The target was a PqqD family protein from Deinococcus: MTHPTEQQYTAIPSIVATDLEDELVLLDPATQQIFSLNASGRAVWLALPASETQLSQRLTEAFDVTAEQAREDVSGLLRRLTSAGLVRAG

The starting binder was this nanobody, numbered sequentially along its chain: QVQLVETGGGLVQPGGSLKLSCAASGSISSLVAVGWYRQAPGKQRELVATMLRDGSIISEDSVKGRFTISRDNAKNTVYLQMNSLKPEDTAVYYCNAVVSGGDINQYWGQGTQVTVSS

Backbone model:
């Protein structure tokens, strides 16, 4: 069994999600802002908590993308979600 | 890019009604969400009611039963029917649209003033 050394990311518990199947709508009740995630972003959100490596693998398995593109997409998405207060590291 | 124009605001007595309209420059049927926020002087902007693409509605508890959101996709227009208006409903009402994948790509109208005064 490998010991994880990677940073885990977790959805902020207060965020309310409505699943539209091809999009995921997130409502932050504290700011009352609505965000949306496309199909790949939805897959990332639903797989939380997880590390970047785990999320990248999920995208490669679920979508027609290279491992390199999946890593870039996950990294960029996690940065945006963290900046928006929707996800935290840890 | 979506442009949004609100109309229908005005001065009304408590217990009265108003219907707000928001005309969009493009198809509203493809938007993830379209709806209404309001901001009273000195207060933060708050969600009033929004309609998701699947037709489900999210609304603030204080307006439930009094305000009804609806849309006409052929006219690219969303409406807010406001009944039983109270002085605390006084605010600038803003139309808001959320596009696919748009965490910072929400679009706002210029706002229309609603004043409820006895």
């Amino acid at each position: 069994m490998t010991h994880p050394t990677e940073q885990q990311y977790t959805a902020i518990p207060s965020i309310v999600a409505t699943d539209l199947e091809d999009e995921l709508v997130l409502l932050d009740p504290a700011t009352q802002q609505i965000f949306s995630l496309n199909a790949s972003g939805r897959a990332v959100w639903l797989a939380l908590p997880a590390s970047e490596t785990q999320l990248s693998q999920r995208l490669t398995e679920a979508f027609d993308v290279t491992a390199e593109q999946a890593r870039e997409d996950v990294s960029g998405l996690l940065r945006r979600l963290t900046s928006a207060g929707l996800v935290r590291a840890g | 890019q979506v442009q949004l124009v609100e109309t229908g605001g005005g001065l009304v007595q408590p217990g009265g009604s108003l219907k707000l309209s928001c005309a969009a420059s493009g198809s509203i049927s493809s938007l993830v969400a379209v709806g209404w926020y309001r901001q009273a002087p000195g207060k933060q902007r708050e969600l009033v009611a929004t309609m998701l693409r699947d037709g489900s509605i999210i609304s603030e508890d204080s307006v439930k039963g009094r305000f009804t959101i609806s849309r006409d996709n052929a006219k690219n227009t969303v409406y807010l029917q406001m009944n039983s208006l109270k002085p605390e409903d006084t605010a600038v009402y803003y139309c808001n649209a959320v596009v696919s994948g748009g965490d910072i790509n929400q679009y706002w109208g210029q706002g229309t003033q609603v004043t409820v005064s006895s």

All structures and binding effects described here were computed, not measured.

The first mutant, L52P in CDR2, was predicted to bind worse than the starting design. The binder's Leu52 had rested against Thr18 of the target, whereas with proline no reliable bound arrangement emerged. Proline has less reach than leucine and restricts the backbone, either of which could have unsettled the loop. The starting design remained the incumbent, the best so far and the parent of the next mutant.

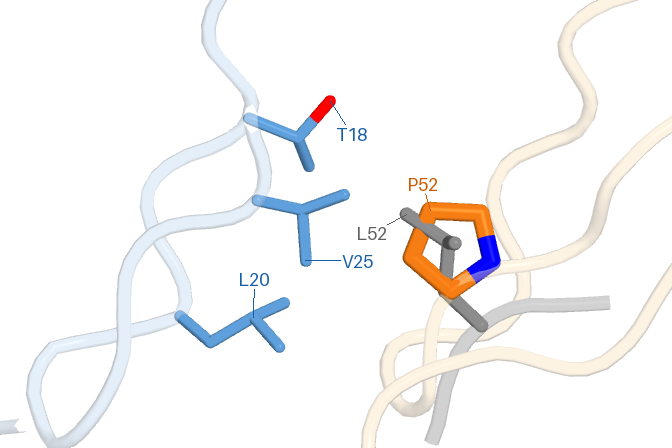
L52P is shown near target Thr18, Leu20 and Val25, with the old side chain gray, the new one orange and the target's residues blue. In every panel, a dashed line is a polar contact in that particular model; the text counts only contacts that most of the models share.

G101K, in CDR3, came out behind in the prediction. Gly101 had only grazed the target's Glu23, Ser36 and Asn38, and the lysine mutant could not be placed on the target with confidence. A glycine can matter through its small size or flexible backbone, so light contact need not mean spare room.

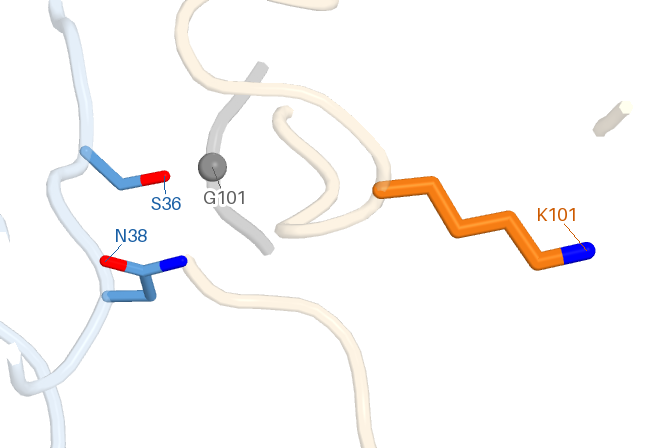
G101K is laid onto the earlier design's pose, beside target Ser36 and Asn38.

The CDR2 double mutant R53P/D54Y was predicted to bind more weakly. In the incumbent, Arg53 formed a salt bridge with target Asp22, and Asp54 lay against target Leu20. Proline could not supply that positive charge, but the mutant's position on the target was uncertain, and the effects of the two mutations could not be separated.

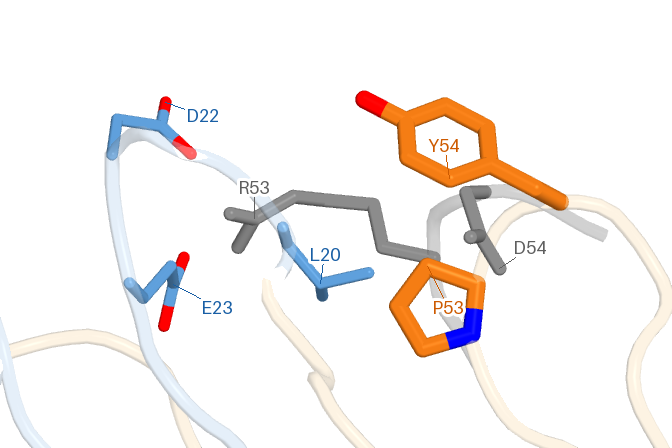
R53P/D54Y is shown with target Leu20, Asp22 and Glu23.

R53Y, made alone, also fell behind the incumbent in the prediction. It gave no trustworthy model of the complex. Tyrosine is large and can form hydrogen bonds, but it is uncharged, so losing the salt bridge to target Asp22 was a plausible cause.

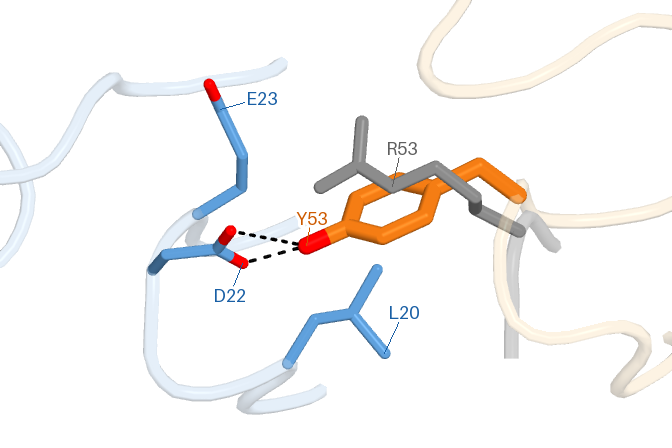
R53Y is shown with target Leu20, Asp22 and Glu23.

I104L, in CDR3, was predicted to bind better. Ile104 had made no lasting contact with the target, whereas Leu104 settled against the target's Phe35. The binder's framework residue Leu47 also gained contact with target Ile34. Leucine is the same size as isoleucine but branches farther from the backbone, which may have presented its hydrophobic end to the aromatic ring more effectively. This mutant became the incumbent.

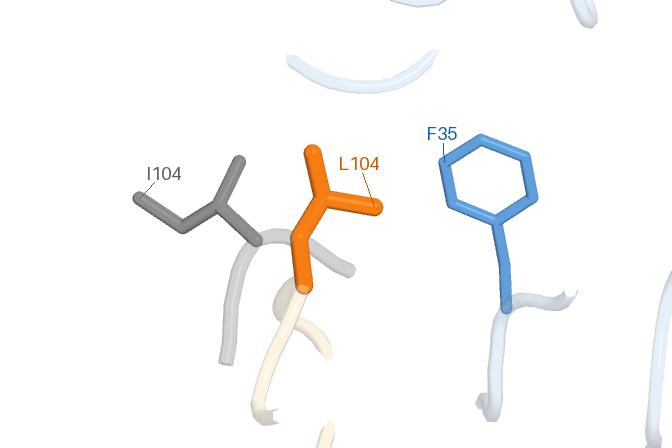
I104L is shown beside target Phe35.

With R53T/G101F, predicted binding was far worse. The mutations removed the arginine that paired with target Asp22 and put a bulky ring where Gly101 had skimmed target Glu23, Ser36, Leu37 and Asn38. No dependable complex was obtained. Both positions had been sensitive to single mutations, so either change or both could have contributed.

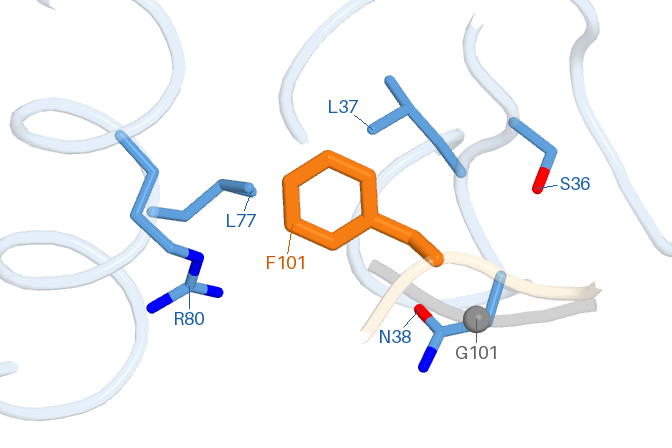
G101F is shown with target Ser36, Leu37, Asn38, Leu77 and Arg80.

The CDR3 mutation D103E was predicted to weaken binding. Asp103 had both nestled against target Arg80 and formed a salt bridge with it, and the longer glutamate kept only the bridge. The binder's Gly101 gained a backbone hydrogen bond to target Glu23, but its Leu52 lost contact with target Val25 and its Glu60 lost a hydrogen bond to target Gln32. Keeping the charge was apparently not enough, perhaps because the extra length shifted the binder.

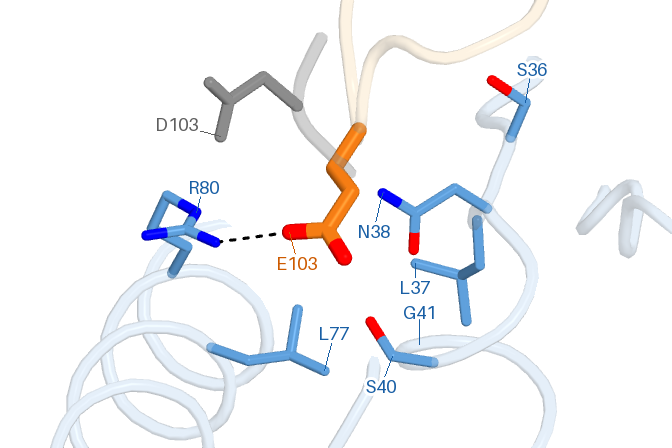
D103E is shown with nearby target residues, including Asn38, Ser40, Leu77 and Arg80.

D103S likewise came out behind in the prediction. The short, neutral serine gave up the salt bridge and merely brushed target Ser36 and Arg80. A new backbone hydrogen bond from the binder's Val99 to target Ser36 did not compensate. Together, the two substitutions suggested that both the charge and the length of aspartate suited this incumbent.

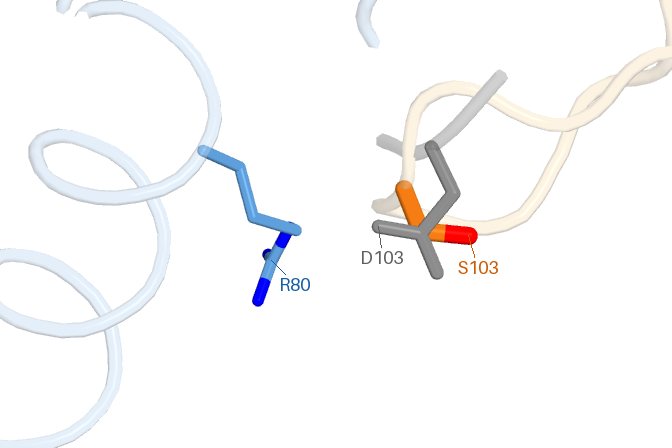
D103S is shown beside target Arg80.

R53K/V99L was predicted to bind about as well as the incumbent. Lys53 preserved the salt bridge to target Asp22 and leaned on target Leu20, while CDR3 position 99 had only faint contact with target Ser36 as either valine or leucine. Both mutations may have been harmless, or their effects may have cancelled. The incumbent was retained.

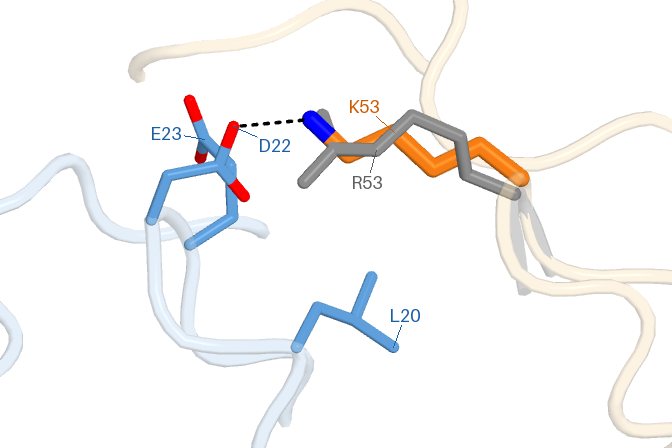
R53K is shown with target Leu20, Asp22 and Glu23.

R53K/Q106S came out ahead in the prediction. This time Lys53 formed salt bridges with both Asp22 and Glu23 of the target and lay against the latter. In CDR3, Ser106 made no persistent contact, giving up the hydrogen bond from Gln106 to the backbone of target Ile34, while the binder's Leu104 gained contact with target Leu81. A lysine between neighbouring acidic residues was an appealing explanation, but neither mutation was tested alone, so the credit belonged to the pair. Both joined I104L in the incumbent.

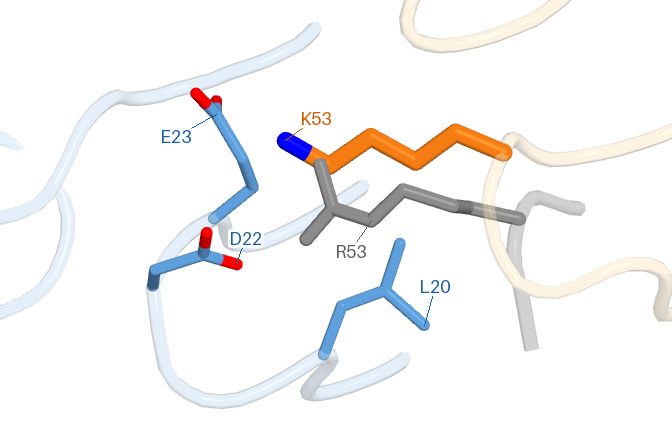
R53K is shown beside target Leu20, Asp22 and Glu23.

K53H was predicted to bind far more weakly. The salt bridges to target Asp22 and Glu23 disappeared, leaving histidine in only glancing contact with target Leu20. Histidine is shorter than lysine and mostly uncharged at neutral pH. This single mutation therefore supported the inference that the acidic loop favored a long, positively charged partner.

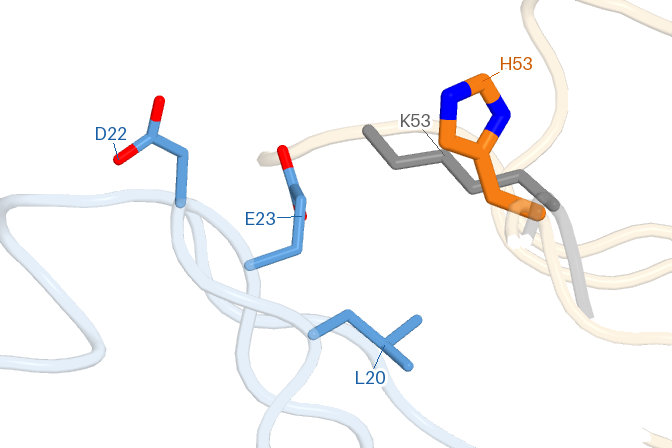
K53H is shown with target Leu20, Asp22 and Glu23.

The prediction put L52G/V98T far behind the incumbent. Leu52 had pressed against target Leu20 and Val25, and Val98 in CDR3 had covered target Ile34, Phe35 and Ser36. The mutant had no convincing placement on the target. Removing one hydrophobic side chain and making another polar probably disrupted packing, although the share of each was unknown.

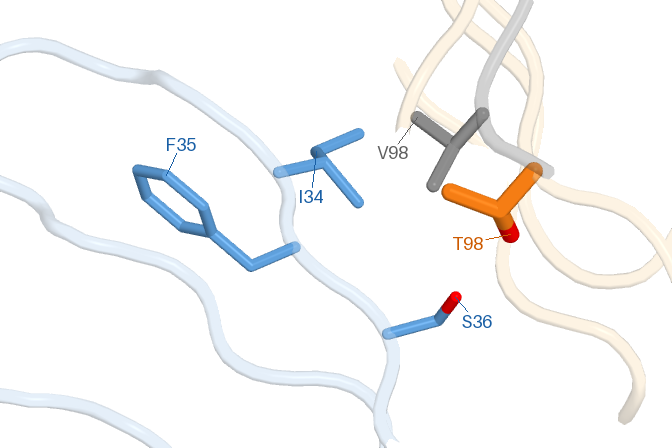
V98T is shown with target Ile34, Phe35 and Ser36.

S100T/G101A, in CDR3, was predicted to bind worse. Thr100 kept the serine's hydrogen bond to target Glu23 and added packing against target Glu23 and Asn38. Ala101 retained a faint contact with target Ser36, where glycine had also brushed Leu37 and Asn38. Meanwhile, the binder's Lys53 lost its salt bridge to target Asp22, a cost in another loop that may have outweighed the local gain.

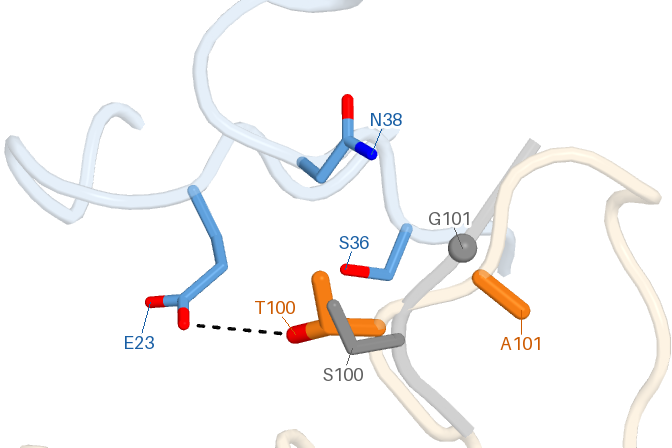
S100T/G101A is shown with target Glu23, Ser36 and Asn38.

For V99N, the prediction was weaker binding. Both side chains scarcely reached target Ser36, so the local contacts did not explain the result. Elsewhere, the binder's Gly101 gained a backbone hydrogen bond to target Glu23, but its Val32 lost packing against that residue, Lys53 lost the bridge to target Asp22, and Glu60 lost its hydrogen bond to target Gln32. Valine may have helped indirectly, by supporting the shape of CDR3.

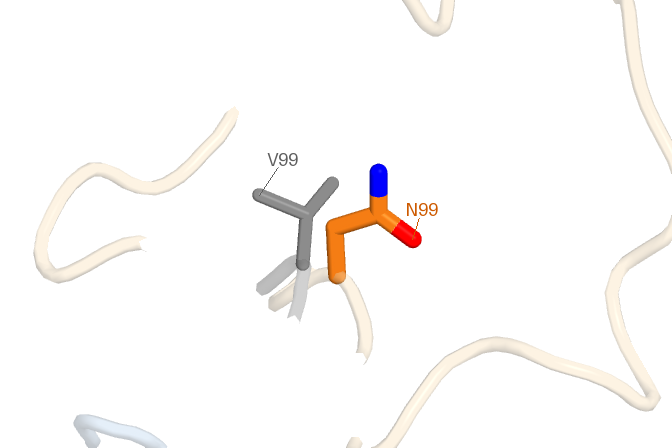
V99N is shown with no target residue close enough to be drawn.

G102N, in CDR3, was predicted to bind more tightly. Gly102 had offered only a backbone hydrogen bond to target Arg80. Asparagine kept it and added hydrogen bonds to target Asn38, including its backbone, and to target Ser40. An amide can both donate and accept hydrogen bonds, which probably suited this polar patch. The mutation was carried into the incumbent.

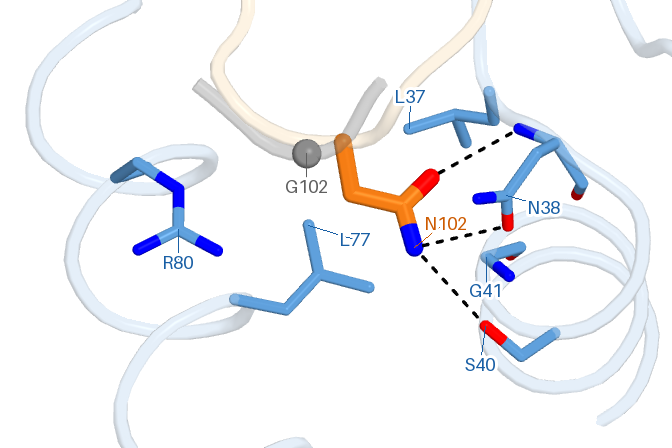
G102N is shown with target Leu37, Asn38, Ser40, Gly41, Leu77 and Arg80.

V98T/L104F came out behind in the prediction. Phe104 kept the leucine's contacts with target Phe35, Arg80 and Leu81 and extended to Leu37, Ala84 and Leu86, while the binder's Asp103 regained a salt bridge to target Arg80. However, Thr98 held on to target Phe35 but no longer covered Ile34 or Ser36, and the binder's Val32 lost contact with target Glu23. The polar threonine may have cost more than the ring gained, although the pairing left open whether phenylalanine helped at all.

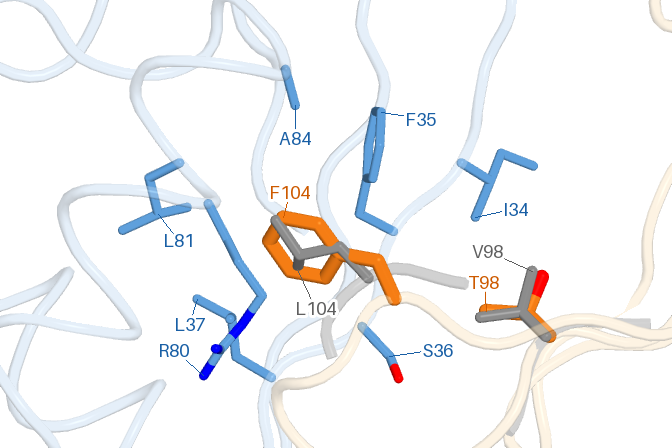
V98T/L104F is shown with target Ile34, Phe35, Ser36, Leu37, Arg80, Leu81 and Ala84.

L104I, a return to the starting residue, was predicted to bind far worse. Isoleucine touched target Phe35 and Ala84 but lost the leucine's contacts with target Arg80 and Leu81. Because the two side chains are isomers, the result pointed to shape: leucine seemed better able to span the target's strand and helix.

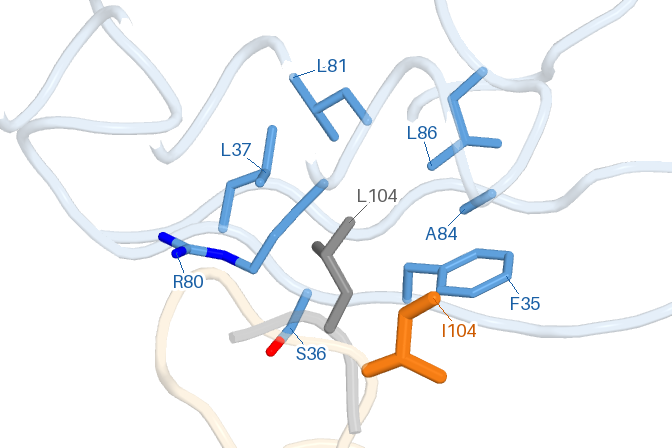
L104I is shown with nearby target residues, including Phe35, Arg80, Leu81 and Ala84.

L104Y was predicted to bind more weakly than the incumbent. Tyrosine lay along target Gln33, Ile34, Phe35 and Ala84, leaving Arg80 and Leu81. The binder's Leu52 gained contact with target Leu20, and its Gly101 and Asn102 gained backbone hydrogen bonds to target Ser36. Against that, its Leu47 and Thr50 lost contact with target Ile34, as did Val32 with target Glu23. The larger ring appeared to rearrange the interface at the expense of existing packing.

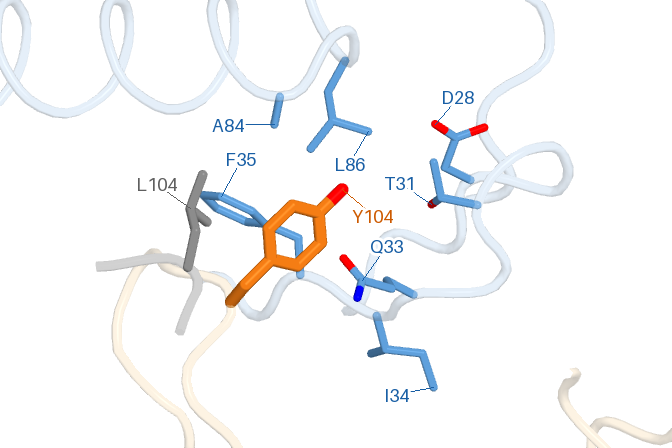
L104Y is shown with nearby target residues, including Gln33, Ile34, Phe35 and Ala84.

The best design overall carried R53K/G102N/I104L/Q106S. It was predicted to bind far better than the starting nanobody, and its interface was modelled with confidence.

Its sequence was: QVQLVETGGGLVQPGGSLKLSCAASGSISSLVAVGWYRQAPGKQRELVATMLKDGSIISEDSVKGRFTISRDNAKNTVYLQMNSLKPEDTAVYYCNAVVSGNDLNSYWGQGTQVTVSS

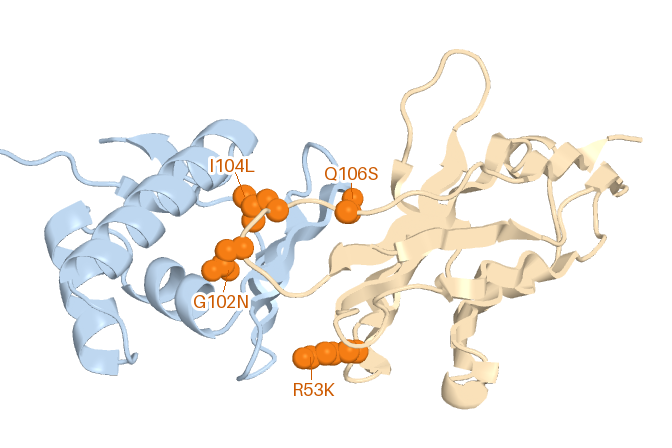
The final complex is shown with the target pale blue, the binder pale orange and the side chains that differ from the start as orange spheres.

The predictions favored a binder that covered the target's strand from Gln32 to Ser36 and engaged the surfaces around it. The binder's Tyr37 and Leu47 formed hydrogen bonds with target Gln32, and its Leu47, Thr50 and Val98 gathered on target Ile34. Leucine was the preferred side chain at binder position 104, linking target Phe35 with Arg80 and Leu81, while the hydrophobic Leu52 covered target Thr18 and Val25.

On the polar surfaces, the predictions favored a long, positive side chain at binder position 53, facing target Asp22 and Glu23, and an amide at 102, facing target Asn38 and Ser40. The binder's Val32 and Ser100 also met target Glu23. Aspartate was preferred at 103, although its salt bridge was not a steady feature of the final interface. The changes to avoid were loss of the charge at 53, proline at 52, asparagine at 99, and isoleucine or tyrosine at 104. Every mutant that replaced Gly101 or put threonine at 98 also fell behind in the prediction, though most of that evidence came from paired mutations.